Target, a DUF2147 domain-containing protein from Flavobacteriaceae: MKILKTLFAMAILLVSLTKATAQTDDPLIGKWEVEYKEDNEKSYVIHEFRKEQGVLKCYTVFVKDDKGNGEEYESVAIKDITFKGGSGTGTYMFTHEGEKYEFRARLKLKDHNTLTISYSAWGYVDSETWKRLK

Starting minibinder, 91 residues: QESEARERELTREMQETTAQILIIIAEPLEKLAALAAAQARAAAGPTPEIEAEEDELEDQIEELHAQLRVLFRRLRFLFYLLIIIRKKNAQ

A model of the two together, with the target as the first chain:
């Protein structure tokens, strides 16, 4: 049962991080940039992990195009973060025209400056790479 | 002027992308339910016909997820560009 084993493995991953109350994510804190490409256009989004009242959250804080235009922008991008040992989970949020899209996110530090974010919902999966800004 | 025309174009593309997502977003859920039902029947007595049904449903689900991936990536890209352009045009 190939599909059943896949769905079972995804369910096991959901249980793997039951509680992370004492763990802080100093390795994640700071600003990270991701590039998006469509056709011949690029955009760059800057996210920032912050700890607020002991809770780690990720915000989108700046958006740039490839023509020198940029805007400050503040919105929660990832909430409910649990991170330990270079990997973790959270809820990735994207809101468009009053519709909220929430994806289960896995976060994995490939190295100090490279973070992989994987999203899933309804069996749909995608991923992207964020690079640390200095 | 040019920036306002671009805003209208991106808004239109975003609306079209959203409509495409809404057309197909329910199909993976329906096929996942059908797959679960087929898997339950297979557990009670596997047959080549049930296994073929499972394989076809798996293929259809993968294709729908690939389509959704393209559409969500486009939607996210348009969303961020519109943030820049709308603020520029609001000055």
């Amino acid at each position: 049962m190939k599909i059943l084993k896949t769905l079972f493995a995804m369910a096991i991953l959901l249980v793997s991080l039951t509680k992370a109350t004492a763990q802080t994510d100093d390795p994640l804190i700071g600003k990270w940039e991701v590039e998006y490409k469509e056709d011949n256009e690029k955009s760059y989004v800057i996210h920032e992990f912050r700890k607020e009242q002991g809770v780690l959250k990720c915000y989108t804080v700046f958006v740039k195009d490839d023509k020198g235009n940029g805007e400050e922008y503040e919105s929660v991008a990832i909430k409910d973060i649990t991170f330990k040992g270079g990997s973790g989970t959270g809820t990735y949020m994207f809101t468009h025209e009053g519709e909220k899209y929430e994806f289960r996110a896995r976060l994995k530090l490939k190295d100090h400056n490279t973070l992989t974010i994987s999203y899933s919902a309804w069996g749909y999966v995608d991923s992207e790479t964020w690079k640390r800004l200095k | 002027q040019e920036s306002e025309a671009r805003e209208r174009e991106l808004t239109r593309e975003m609306q079209e992308t959203t409509a495409q997502i809404l057309i197909i977003i329910a199909e993976p859920l329906e096929k996942l339910a059908a797959l679960a039902a087929a898997q339950a029947r297979a557990a009670a007595g596997p047959t080549p016909e049930i296994e073929a049904e499972e394989d076809e449903l798996e293929d259809q689900i993968e294709e729908l997820h690939a389509q959704l991936r393209v559409l969500f990536r486009r939607l996210r890209f348009l969303f961020y560009l519109l943030i820049i352009i709308r603020k520029k045009n609001a000055q």

The site consisted mostly of strands, with aromatic target residues (Tyr36, Phe94, Tyr101, Phe103, Tyr124 and, in a loop, Trp122) alongside acidic ones (Glu38, Glu41, Glu71, Asp126, Glu128). The binder met it mainly through helix 2, with support from helix 1. All structures and binding outcomes here were computed, not measured. Each trial was built on and compared with the best design so far, which I'll call the reference.

Trial 1 made L68K, R69P and F77V in helix 2, and here's the deal: the variant was predicted to bind worse. Binder Phe77 had lain across target Tyr36, Lys37, Glu38, Glu41 and Lys42, and the smaller valine no longer reached the last two. Binder Pro69 lost arginine's hydrogen bond to the target's Val125 backbone and may have strained the helix, while position 68 only grazed the target either way. No single substitution could be blamed.

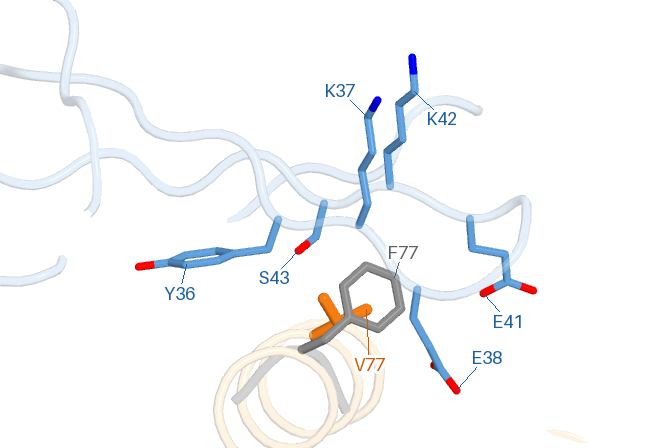
F77V beside target residues Tyr36 to Glu38 and Glu41 to Ser43, with the old side chain gray, the new one orange and the target's residues blue. In every panel, a dashed line is a polar contact in that particular model; the discussion ignores those that don't recur across predictions.

Summary for trial 2, F72M: a neutral change in predicted binding. The binder's phenylalanine had rested against target Tyr101 and Phe103, whereas methionine met Phe103 and Tyr124. A flexible hydrophobic chain apparently suited this aromatic patch about as well, and the reference stayed.

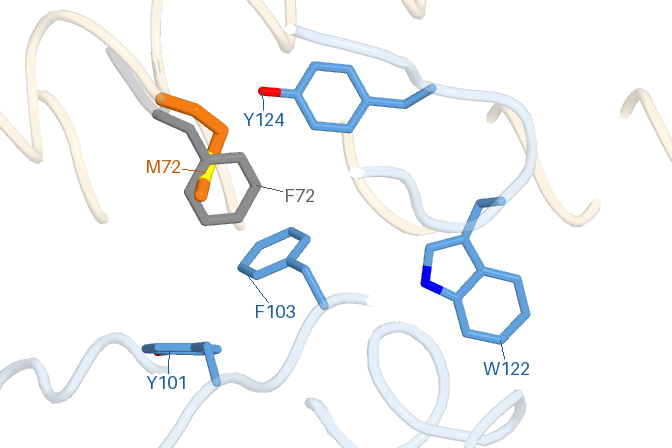
F72M among target Tyr101, Phe103, Trp122 and Tyr124.

Against the target, trial 3's T18V, Q39R and R76K variant was modelled on par with the reference and was not kept. Binder Lys76 preserved the salt bridge to target Glu128 and contact with Tyr36, but lost Phe94. In helix 1, Val18 still touched target His96 without threonine's hydrogen bond, and position 39 had no lasting contact. A new hydrogen bond from binder Tyr80 to target Tyr92 may have offset some losses.

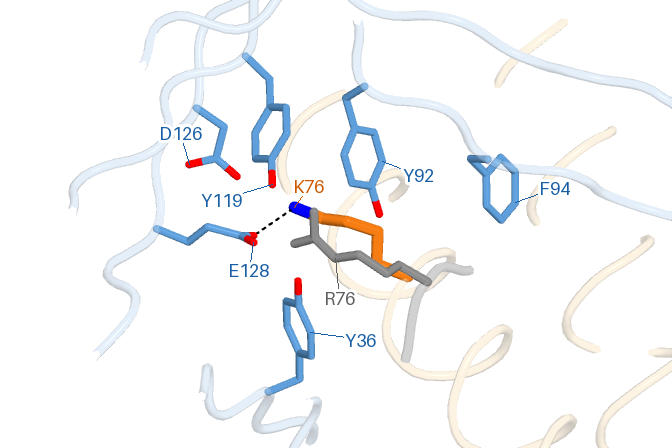
R76K near target Tyr36, Phe94 and Glu128.

Within the binder, trial 4's K87H left predicted affinity essentially unaltered, so the reference stood. Like the lysine, histidine leaned against target Glu71 from the end of helix 2. It also added a hydrogen bond there, which may have been worth little in competition with water.

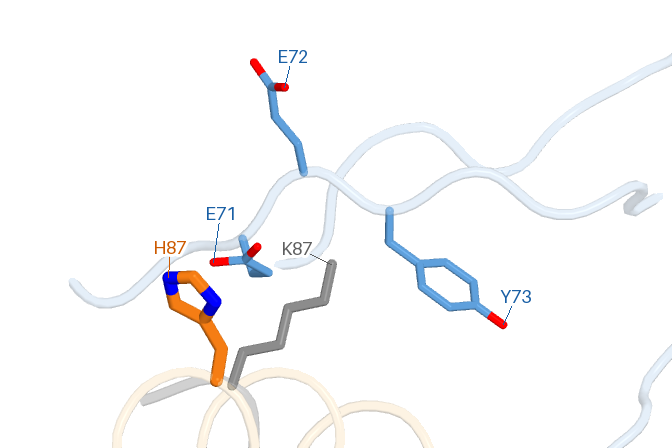
K87H beside target Glu71, Glu72 and Tyr73.

Here's how L29F, R74Y and K87D went in trial 5: predicted binding got worse. Binder Tyr74 touched target Glu38 but gave up arginine's salt bridge to target Asp39, and binder Asp87 put a negative charge beside target Glu71. Position 29 stayed against target Trp122. Poorer charge matching with an acidic surface was a plausible cause, though no substitution was tested alone.

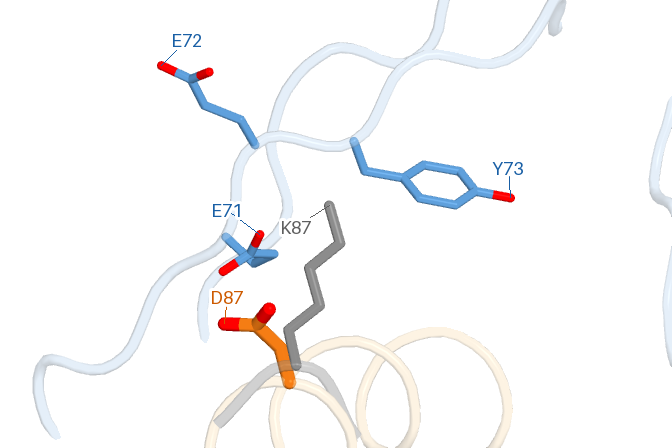
K87D beside target Glu71, Glu72 and Tyr73.

Summary for trial 6, with R74I, F77W and I83M: a large predicted setback. In the reference, these helix 2 positions had supplied the salt bridge to target Asp39, the broad contact around target Tyr36 and Glu41, and a contact with target Tyr73. The variant could not be placed reliably on the target, so there were no new contacts to explain the result.

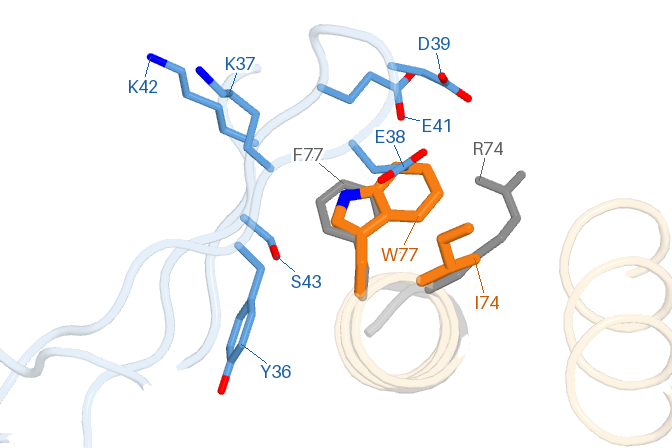
F77W and R74I near target Tyr36, Glu38, Asp39 and Glu41.

In trial 7, the L35K variant was predicted to perform on par with the reference and was set aside. Neither side chain at this helix 1 position made lasting contact with the target, which probably explained the indifference.

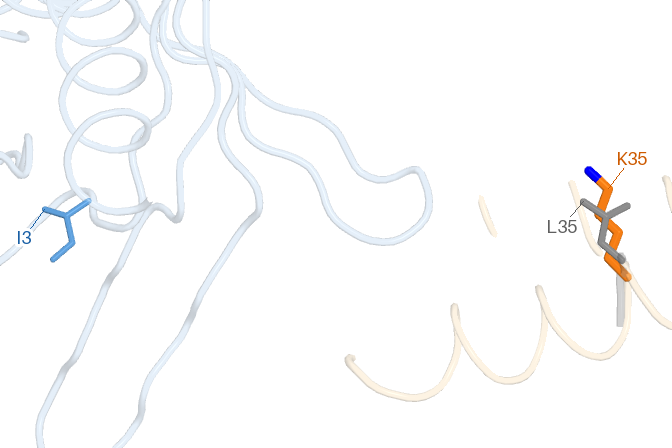
L35K, with target Ile3 drawn.

Trial 8's R69V, L75I and F77Y together decreased computed affinity. Binder Val69 kept target Tyr124 but lost Asp126 and the Val125 backbone hydrogen bond. Binder Ile75 kept target Phe94 but lost His96. Binder Tyr77 touched target Glu38 and hydrogen-bonded to Glu41, giving up much of phenylalanine's footprint. The interface thinned at all three positions, so the cost may have been shared.

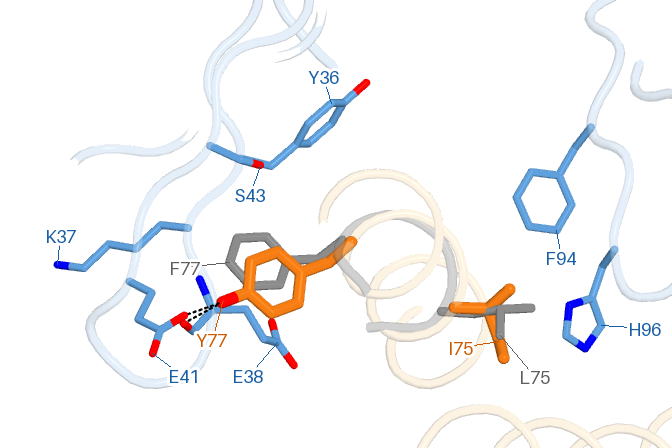
F77Y and L75I near target Glu38, Glu41, Phe94 and His96.

So here's the deal with Y80P in trial 9: it was predicted to bind far better, and it became the reference. The binder's tyrosine had touched target Tyr36, Val45 and Val63. Proline kept both valines and exchanged Tyr36 for Ser43 and Tyr44. Elsewhere, binder Met14 reached target Glu97, binder Leu68 settled against target Tyr124, and binder Arg76 added a salt bridge to target Asp126. Proline usually disfavors a helix, but removing a bulky ring, perhaps with a slight bend, may have let helix 2 sit closer to the strands.

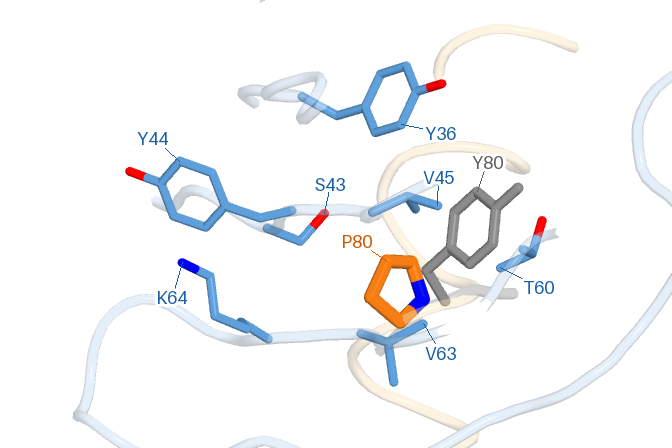
Y80P among target Tyr36, Ser43, Tyr44, Val45 and Val63.

Summary for trial 10, M14T: neutral in the predictions, and not carried forward. The shorter threonine in helix 1 still touched target His96 and Glu97. The salt bridge from binder Arg76 to target Asp126 disappeared, suggesting that it was not essential.

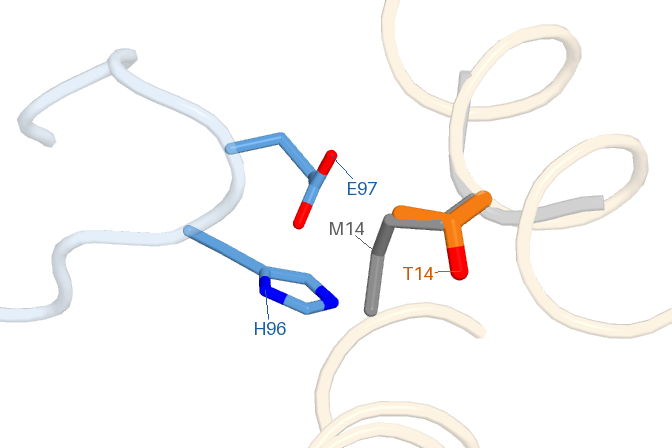
M14T beside target His96 and Glu97.

Against the target, trial 11's Q1S, L22N and R76F variant was predicted to outperform the reference, and it took over. Binder Phe76 gave up salt bridges to target Asp126 and Glu128 to sit among the rings of Tyr36, Phe94 and Phe103. In helix 1, Asn22 hydrogen-bonded to target Glu99 and Tyr101, where leucine had merely rested against Glu99. Position 1 had no stable contact before or after. Both the aromatic fit and the polar pairing could have helped, but the trial did not separate them.

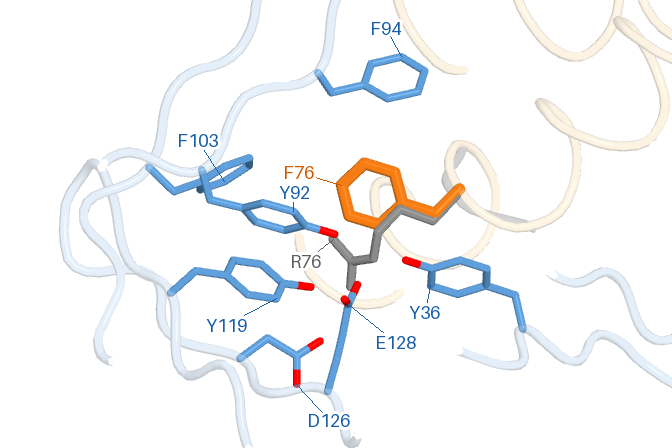
R76F among target Tyr36, Phe94, Phe103, Asp126 and Glu128.

Within the binder, trial 12's F79Q made no real difference to expected affinity and was not kept. Glutamine stayed against target Phe94 and lost Tyr73 and His96, but its hydrogen bond to the target's Thr95 backbone may have compensated.

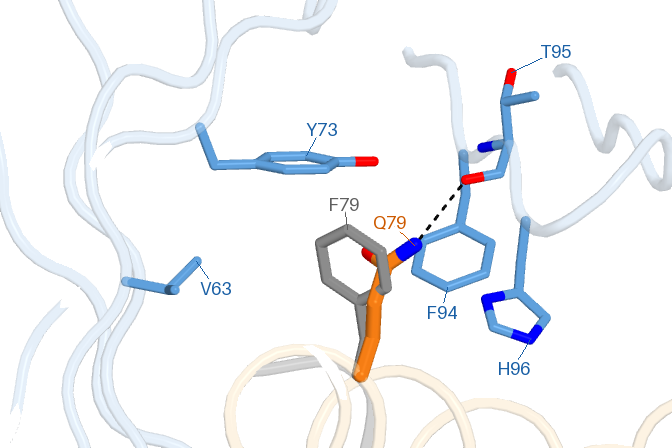
F79Q near target Tyr73, Phe94, Thr95 and His96.

Here's the story with N22I, F79L and L81K in trial 13: modelled binding was worse. Binder Ile22 could not form asparagine's hydrogen bonds and lost its hold on the target, while neighboring Ile21 lost target Tyr101. Binder Leu79 no longer reached target Tyr73. Binder Lys81 traded contact with target Asp65 for a salt bridge to Glu41. The loosening of helix 1 was a reasonable suspect, though it was not isolated.

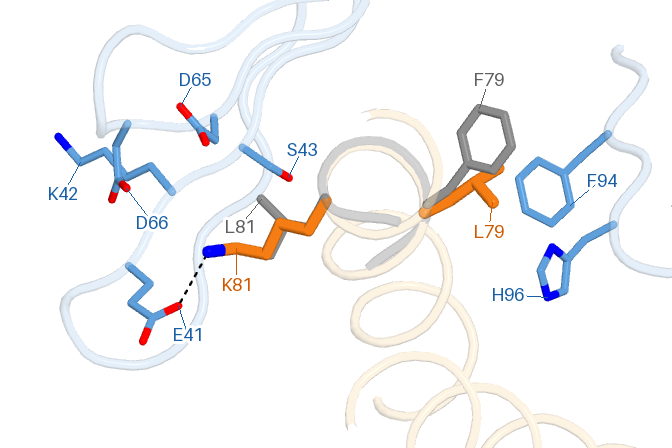
L81K and F79L near target Glu41, Ser43, Asp65, Phe94 and His96.

Summary for trial 14, P28V: a predicted improvement, and the new reference. Valine lay against target Trp122 as proline had, and binder Leu32, a turn further along helix 1, now joined it. Restoring a backbone hydrogen bond donor may have regularized the helix and brought more hydrophobic surface to the tryptophan.

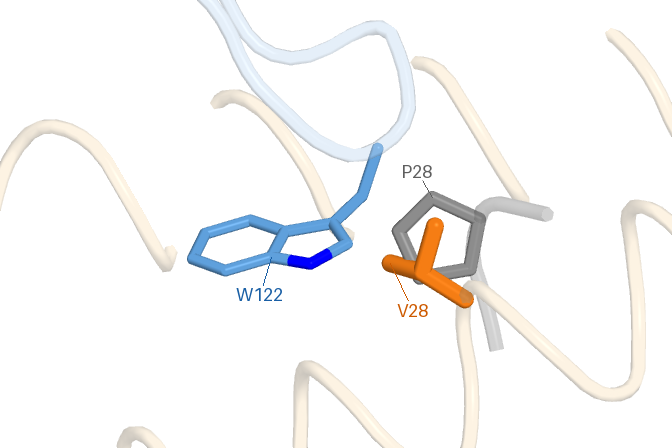
P28V beside target Trp122.

In trial 15, the L68I, F72L and R73M variant performed on par with the reference in the predictions and was not adopted. Binder Leu72 lost target Tyr101 and Trp122, but binder Ile68 picked up that tryptophan. Likewise, binder Met73 lost the salt bridge to target Asp126, while binder Arg69 formed one and released its backbone hydrogen bond to target Val125. Neighbors seemed to cover for each other.

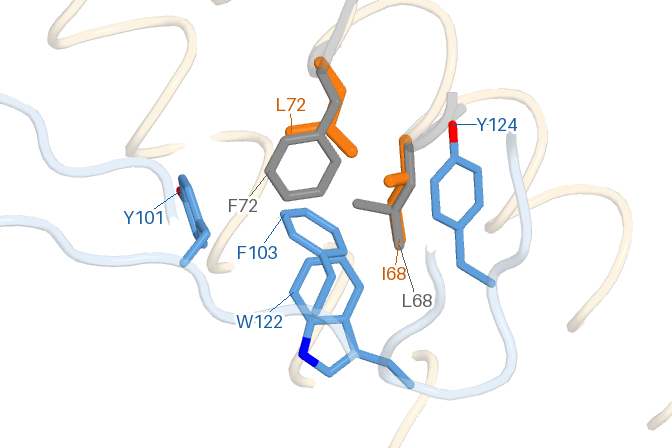
F72L and L68I among target Tyr101, Phe103, Trp122 and Tyr124.

Trial 16's I84L did not appreciably alter predicted affinity, so the reference stayed. Both isomers lay against target Val63 to Asp65 and Asn69 to Glu71, suggesting that the exact branching mattered little at this spot on helix 2.

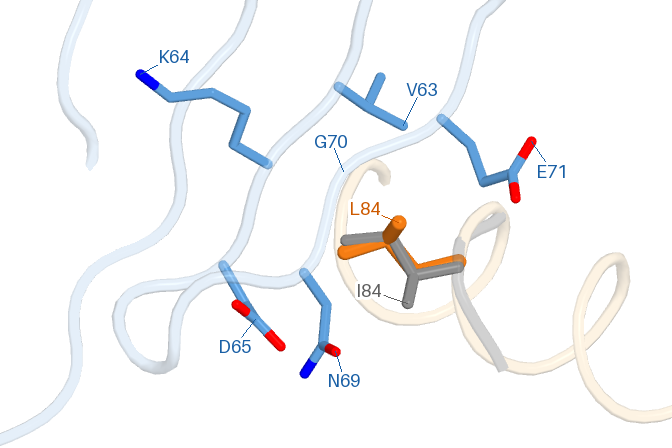
I84L beside target Val63 to Asp65 and Asn69 to Glu71.

The best design overall came from trial 14 and carried Q1S, L22N, P28V, R76F and Y80P. It was predicted to bind far better than the start, with a confidently modelled interface.

Its sequence: SESEARERELTREMQETTAQINIIIAEVLEKLAALAAAQARAAAGPTPEIEAEEDELEDQIEELHAQLRVLFRRLFFLFPLLIIIRKKNAQ

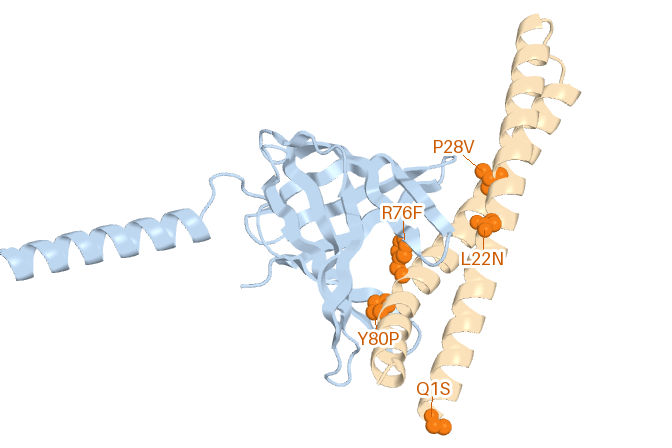
The whole final complex, with the target pale blue, the binder pale orange and side chains that differ from the start as orange spheres.

For this target, the predictions favored a largely hydrophobic helix 2 face, with binder Phe72 and Phe76 among the target's aromatics, Phe77 spread across the strands near target Tyr36, and isoleucine or leucine at 84. The clearest single preference was for compact proline over tyrosine at 80. On helix 1, they favored valine over proline at 28, against target Trp122, and probably a hydrogen-bonding side chain at 22, although binder Asn22 and Phe76 only showed their benefit together. Binder positions 14, 35, 72 and 79 tolerated the single substitutions tried.

Facing the target's acids, the favored design kept binder Arg69, Arg73, Arg74 and Lys87. The things to avoid, all inferred from combined substitutions, were replacing Phe77, losing arginine at 69 or 74, removing the hydrogen bonds at 22, and putting an acid at 87 beside target Glu71.